Scientist: The target is a Roadblock/LAMTOR2 domain-containing protein from Bacteria candidate phyla, possibly just one domain of it: MKIDDFTKIPRVLGAGLVSEDGFIIEGQAKFEYDTEKLGAIAARVVNRIKNSLGVAKASAIIYTKDNVLFLRDSADGIAFVICQKDANVGLVKIRLDKFA

The starting nanobody, numbered sequentially along its chain: EVQLVESGGGLVEAGGSLRLSCVASGLTFSRSSIAWFRQVPGQEREFVSHIYRLDGSTYYADSVKGRFTISRDNAKNAMYLQMNELKPDDTAVYYCAAVDVRLTDSGGYTYKLFWGQGTQVTVSS

Folding the sequences together gives this model.
Amino acid sequence: MKIDDFTKIPRVLGAGLVSEDGFIIEGQAKFEYDTEKLGAIAARVVNRIKNSLGVAKASAIIYTKDNVLFLRDSADGIAFVICQKDANVGLVKIRLDKFA
Amino acid sequence: EVQLVESGGGLVEAGGSLRLSCVASGLTFSRSSIAWFRQVPGQEREFVSHIYRLDGSTYYADSVKGRFTISRDNAKNAMYLQMNELKPDDTAVYYCAAVDVRLTDSGGYTYKLFWGQGTQVTVSS
């Protein structure tokens, strides 16, 4: 599944893949969205969790007032998806779990 | 068509310096996030340094901090990596990378990473 397939899911605003050092590898967003900064934040969050717990992989779902952010380690980097809060969280999670 | 062309690699003694260059066509470095990566045969590519598109801030891998400096010259559409105090562990193929940012027909944005062909750096003891 490719990054650009996530933005076809209703209520998904953007998606991307970022290196562990926060450099965006690829991404797509429906509007001008600071996808590069979001990716850098995603990398920092995942790396802090991995280092603090001493684990090789981590994932997270973060709920904010307006959005849901999905973060997941993958073989090629850290995948992230940002959605509106009324998105189908289960569908996004299933698709992200198959990403890599 | 996007093309990134590295130059400046070569053989250098430990403790020496090299300056790598990357010139781009088909994209504009002033509107791109740009990076250097390196690769030792049989290993995955390793991040070296990065300039963030929007604010120009720079980032370095821990293994090169204080020794390497990334910069760009927007007028020449070029990026540079100044490598000082080189060590045998710095031996690798160095790749220029840039993120092309394009507006979609629907008013959104796509981000795509492009790679150069690589330039060999060899540090002898």

All structures and binding effects discussed here are computed rather than measured.

The first step is Ser33→Asn + Ile34→Ala, in the nanobody's CDR1. What happens?

Colleague: The pair is expected to hurt, so the starting design remains the baseline. Ser33 rests against the target's Phe23 and hydrogen-bonds to its Glu36, while Ile34 only grazes Phe23. The variant cannot be placed reliably, so neither mutation can be singled out.

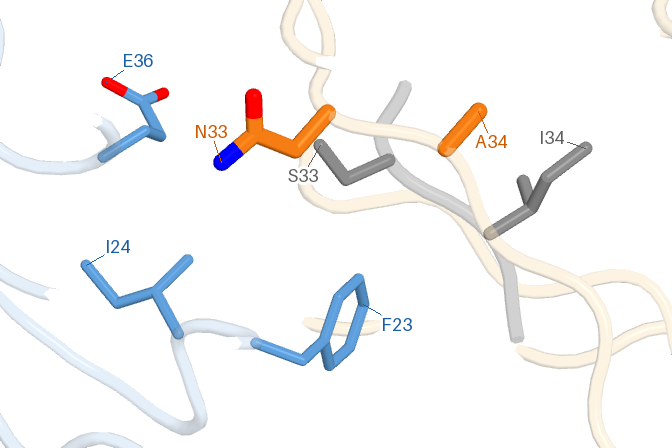
Ser33→Asn + Ile34→Ala near target Phe23, Ile24 and Glu36, with old side chains gray, new ones orange and target residues blue. In every panel, a dashed line is a polar contact in that particular model; only those that persist from model to model count as bonds in the text.

Scientist: What about Tyr111→Phe in CDR3?

Colleague: The predicted effect is neutral, and Tyr stays. Either ring lies against target Ile24, Gly27, Thr35 and Glu36, with a backbone hydrogen bond to Gly27. Phe gives up the hydrogen bond to the target's Tyr33 backbone, and the nanobody's Tyr52 loses hold of target Asp34 and Lys37. Those interactions appear dispensable.

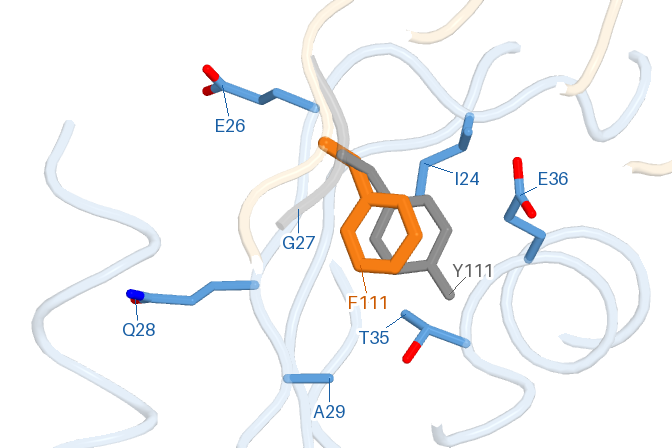
Tyr111→Phe beside target Ile24, Gly27, Thr35 and Glu36.

Scientist: And Ile34→Val on its own?

Colleague: It is expected to make little difference, so the baseline stands. Ile34 scarcely reaches the target's Phe23, and the shorter Val makes no consistent contact.

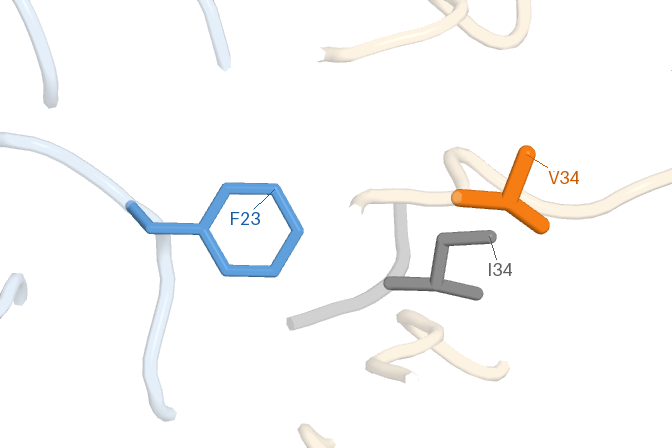
Ile34→Val with target Phe23.

Scientist: What does Leu113→Arg do in CDR3?

Colleague: It is expected to help, and it becomes the baseline. Like Leu, Arg leans on target Phe23 and Ile25 and forms a backbone hydrogen bond with Ile25, its long aliphatic stem plausibly standing in for leucine. Elsewhere, the nanobody's Tyr52 loses its hydrogen bond to target Asp34. These contacts don't explain the gain.

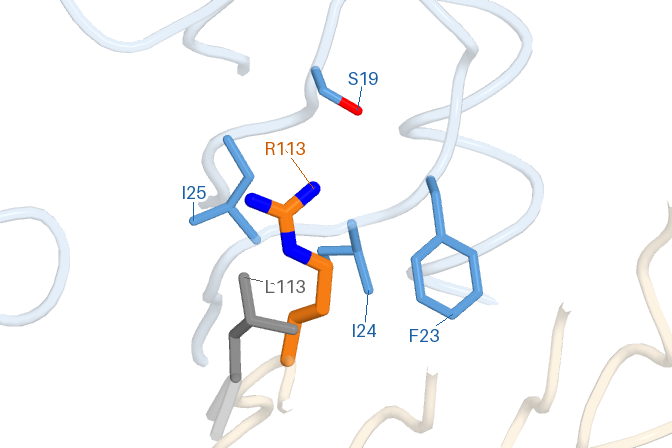
Leu113→Arg near target Ser19, Phe23, Ile24 and Ile25.

Scientist: Staying in CDR3, how about Gly108→Asp?

Colleague: The predicted effect is positive, and Asp joins the baseline. Gly only brushes the target's Ala29 and Lys30. Asp hydrogen-bonds to target Thr7 and Gln28 and nestles against Gln28, Ala29 and Lys30. A short carboxylate probably suits this patch of hydrogen-bond donors beside a lysine.

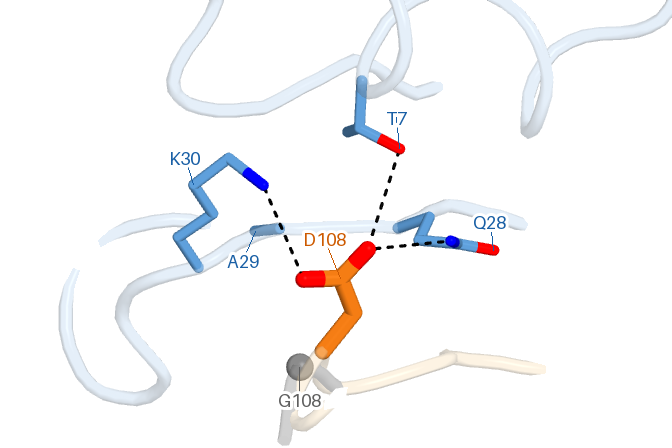
Gly108→Asp among target Thr7, Gln28, Ala29 and Lys30.

Scientist: Does Thr110→Ser, in the same loop, change anything?

Colleague: The predicted effect is negligible, and Thr remains. It sits against the target's Gln28, whereas Ser, a methyl group smaller, only skims Gly27 and Gln28. That packing seems to contribute little.

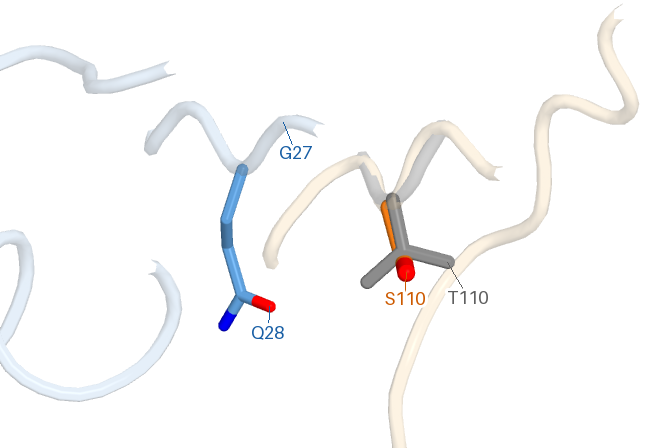
Thr110→Ser beside target Gly27 and Gln28.

Scientist: And its neighbor, Tyr109→Gly?

Colleague: That is expected to hurt badly, so Tyr stays. It lies against target Phe31 and Glu32 and makes a backbone hydrogen bond with Ala29. With Gly, no dependable binding arrangement emerges. Removing the ring probably costs that packing and loosens a backbone that pairs with the target's strand.

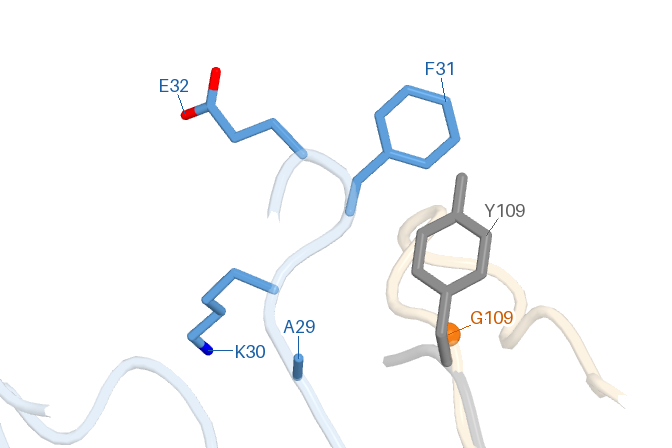
Tyr109→Gly with target Ala29, Lys30, Phe31 and Glu32.

Scientist: What comes of Ile34→Phe + Ala35→Ile in CDR1 + Leu54→Phe in CDR2?

Colleague: Together they are expected to change little, and none is kept. Phe34 makes no lasting contact, Ile35 meets target Phe23 as Ala did, and Phe54 settles against target Glu32, Tyr33 and Asp34, which Leu only grazed. Other contacts shuffle: the nanobody's Phe47 gains the target's Phe23, for instance, while Ala97 and Val99 lose it. Gains and losses may cancel.

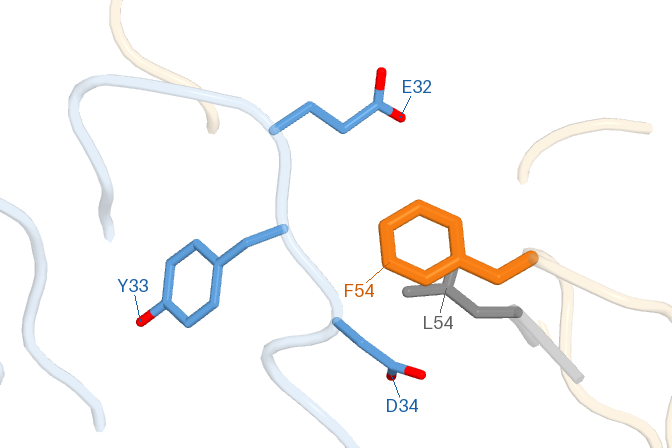
Leu54→Phe beside target Glu32, Tyr33 and Asp34.

Scientist: How does Ile34→Leu + Asp108→Pro fare?

Colleague: Its predicted effect is negative, leaving the baseline as it is. Leu34 has no regular contact with the target. Pro108 still touches target Gln28 but lacks Asp's hydrogen bonds to Thr7 and Gln28 and its contact with Ala29 and Lys30. That loss is the likelier cause, though the mutations aren't separated.

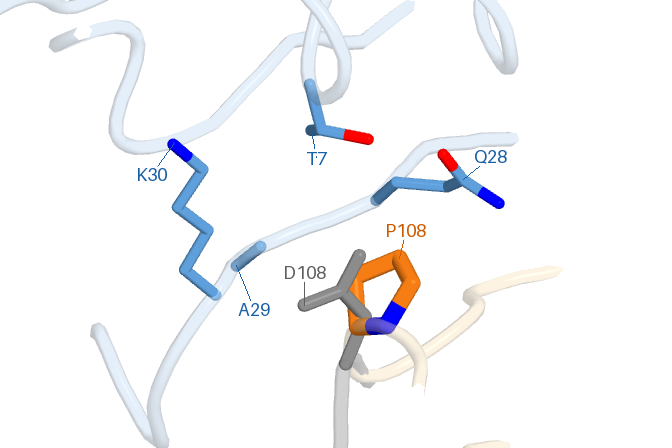
Asp108→Pro near target Thr7, Gln28, Ala29 and Lys30.

Scientist: What if the mutation is Tyr111→Asn?

Colleague: The predicted effect is strongly negative, and it is dropped. Tyr covers target Ile24, Gly27, Thr35 and Glu36, while the Asn variant has no trustworthy placement. Since Phe was tolerated, the likely problem is that a small polar amide cannot fill the ring's space.

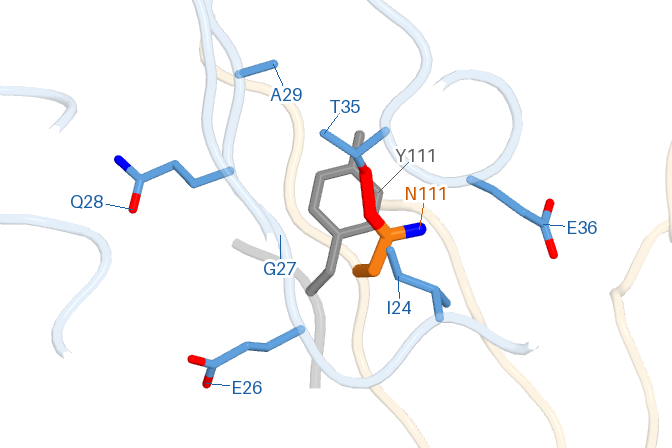
Tyr111→Asn among target Ile24, Gly27, Thr35 and Glu36.

Scientist: And Tyr52→Trp + Asp55→Gly in CDR2 + Tyr111→Phe?

Colleague: This combination is expected to help, and all three enter the baseline. Tyr52 touched the target's Lys37, whereas Trp lies against Glu36 and Ala40 on the same helix. Gly55 gives up Asp's salt bridge to Lys37, and Phe111 keeps Tyr's contacts. Phe111 alone was neutral earlier, which points toward CDR2, perhaps the broader Trp ring, but neither mutation there is isolated.

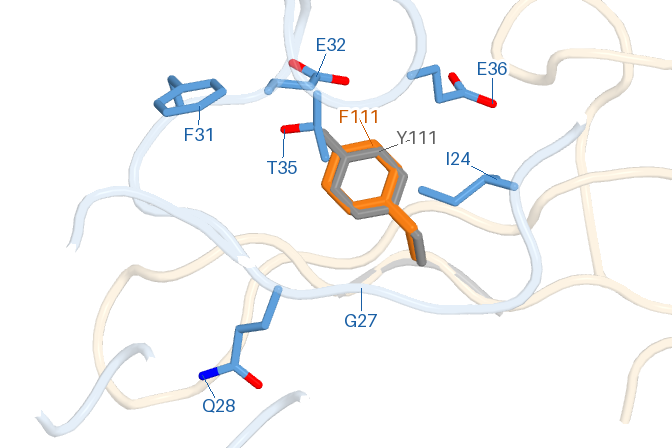
Tyr111→Phe with target Ile24, Gly27, Thr35 and Glu36.

Scientist: What about Ala97→Trp + Val99→Asp + Phe111→Thr, all in CDR3?

Colleague: They are expected to hurt severely and aren't retained. In the baseline, Ala97 grazes target Phe23, Val99 sits against Phe23 and Ile24, and Phe111 also covers Ile24. The variant's position is uncertain. Crowding from Trp, a charge against hydrophobic residues and the missing ring could each contribute.

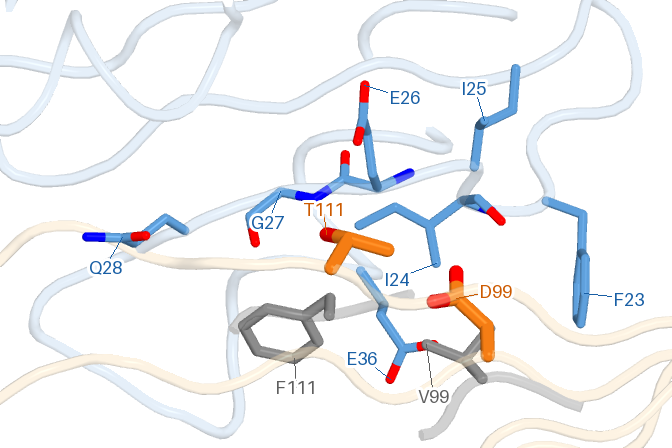
Phe111→Thr + Val99→Asp, laid onto the earlier design's pose, near target Phe23, Ile24, Gly27 and Glu36.

Scientist: Then Arg53→Ile in CDR2 + Phe111→Ile?

Colleague: A large negative effect is predicted, so the baseline holds. Arg53 forms salt bridges with target Glu32 and Glu36 and hydrogen-bonds to the Glu32 backbone. No reliable complex emerges for the variant. Ile cannot pair with those acids, and at 111 it may be a poor substitute for a flat ring. Either could be responsible.

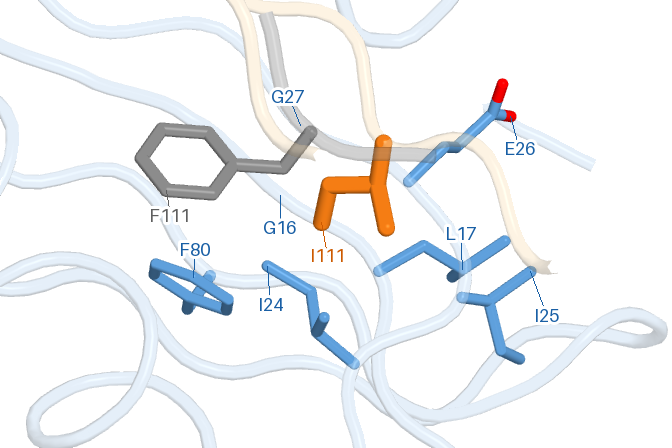
Phe111→Ile, laid onto the earlier design's pose, near target Ile24, Ile25, Glu26 and Gly27.

Scientist: Back in CDR1, what does Arg31→Asn + Ser33→Ala do?

Colleague: The predicted effect is positive, and both are carried forward. Arg31 had no stable contact, but Asn hydrogen-bonds to target Glu32. Ala33 stays against target Phe23 while dropping Ser's hydrogen bond to Glu36. That glutamate loses its salt bridge with the nanobody's Arg53 and its contact with Phe111, but gains hydrogen bonds from the backbone of Arg53 and Leu54. The rearrangement may fit better, though the credit can't be divided.

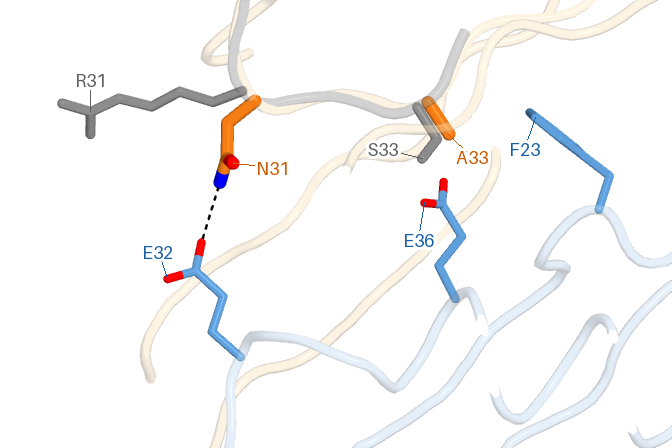
Arg31→Asn + Ser33→Ala with target Phe23, Glu32 and Glu36.

Scientist: How about Arg53→His + Ala97→Trp?

Colleague: This step is expected to hurt greatly, and neither mutation stays. Arg53 engages target Glu32 and Glu36, and Ala97 now sits against target Phe23. The variant's placement is unreliable. His is shorter and mostly uncharged, so it probably loses the Glu32 salt bridge, while Trp may not fit where Ala does.

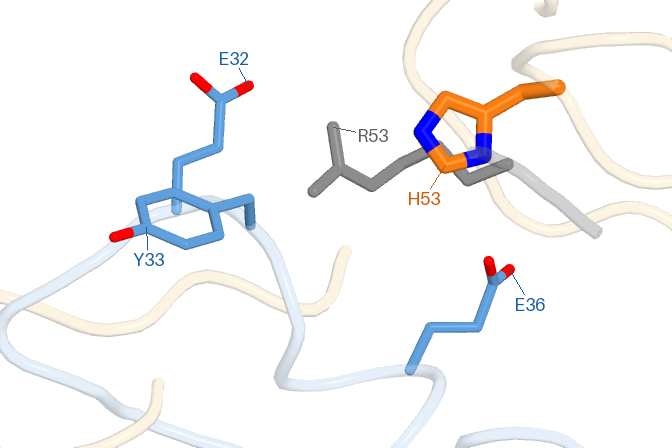
Arg53→His, laid onto the earlier design's pose, beside target Glu32, Tyr33 and Glu36.

Scientist: And Ile34→Val + Leu54→Ile + Asp108→Leu?

Colleague: The predicted effect is negative, so the baseline is unchanged. Val34, like Ile, only brushes target Phe23. Ile54 touches target Asp34 instead of Tyr33 and loses the backbone hydrogen bond to Glu36. Leu108 merely rests on target Lys30, without Asp's salt bridge to it or hydrogen bond to Gln28. The nanobody's Asn31, Arg53 and Phe111 also lose interactions with target Glu32. Val34 was neutral earlier, making the other mutations likelier causes.

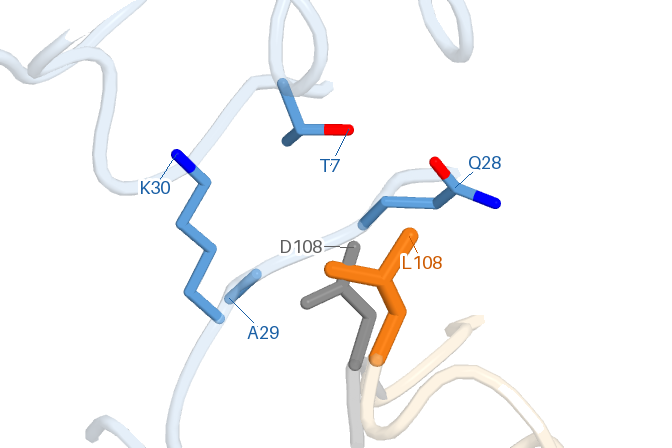
Asp108→Leu near target Thr7, Gln28, Ala29 and Lys30.

Scientist: What happens with Val101→Ile + Tyr109→Phe + Arg113→Lys in CDR3?

Colleague: They are expected to hurt substantially and are discarded. Val101 only grazes target Glu32, Tyr109 lies against Phe31 and Glu32, and Arg113 against Phe23 and Ile25. Each substitution is conservative, yet the variant cannot be positioned with confidence. The contacts don't reveal why.

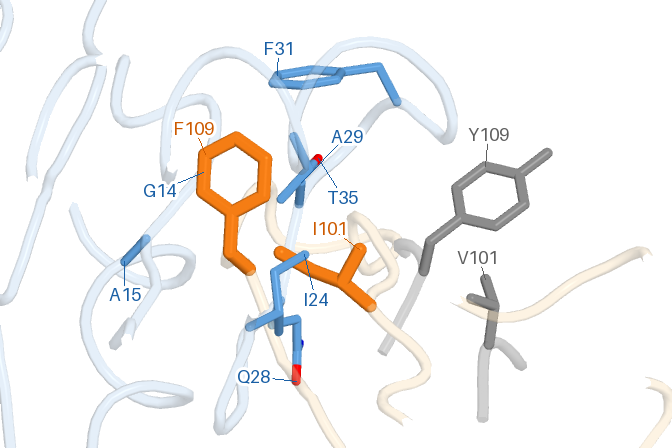
Tyr109→Phe + Val101→Ile, laid onto the earlier design's pose, near target Gln28, Ala29, Phe31 and Thr35.

Scientist: And Ala33→Trp in CDR1?

Colleague: Its predicted effect is strongly negative, so Ala stays. Trp extends beyond target Phe23 to Ile24 and Glu36, while the nanobody's Asn31 loses its hydrogen bond to target Glu32. Despite the wider contact, the ring probably crowds a space suited to Ala or Ser.

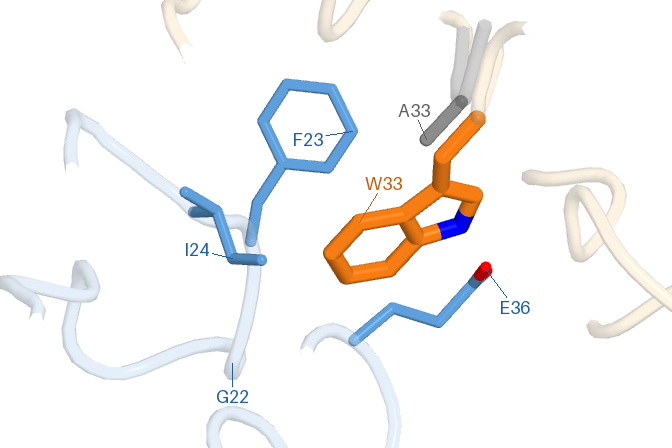
Ala33→Trp among target Gly22, Phe23, Ile24 and Glu36.

Scientist: Which design comes out best overall?

Colleague: The baseline carrying Arg31→Asn + Ser33→Ala + Tyr52→Trp + Asp55→Gly + Gly108→Asp + Tyr111→Phe + Leu113→Arg. It is predicted to bind far better than the start, with a confidently modelled interface: EVQLVESGGGLVEAGGSLRLSCVASGLTFSNSAIAWFRQVPGQEREFVSHIWRLGGSTYYADSVKGRFTISRDNAKNAMYLQMNELKPDDTAVYYCAAVDVRLTDSGDYTFKRFWGQGTQVTVSS

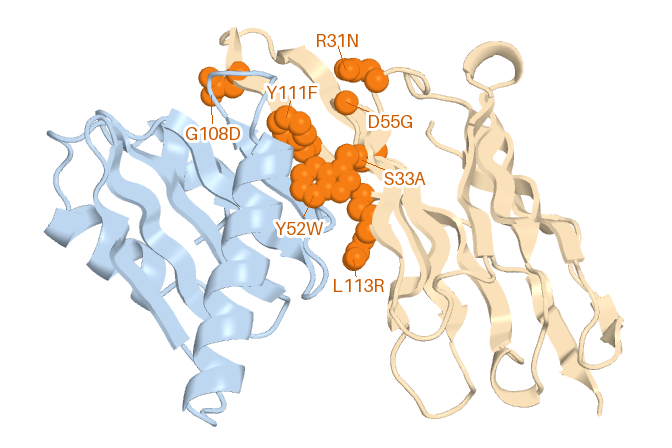
The whole final complex, with the target pale blue, the nanobody pale orange and side chains that differ from the start as orange spheres.

Scientist: So what does this target want from a binder?

Colleague: The predictions favor enclosing the target's Phe23 with small nanobody residues at 33, 35 and 97, alongside Phe37, His50 and Val99. They favor a CDR3 whose backbone pairs with target Ala29, Gly27 and Ile25 through positions 109, 111 and 113, carrying Tyr at 109, Tyr or Phe at 111 and Arg at 113. Asp108 suits the target's Gln28 and Lys30.

Around target Glu32 and Glu36, the favored arrangement has Asn31, Arg53 and Trp52, though the evidence for these comes from combined mutations. Nanobody positions 34 and 110 tolerate slightly smaller side chains.

The predictions argue against bulk at 33 and against losing the rings at 109 or 111. Less directly, they discourage Trp at 97, replacing Arg53 and nonpolar residues at 108. Extra contact alone does not guarantee better predicted binding.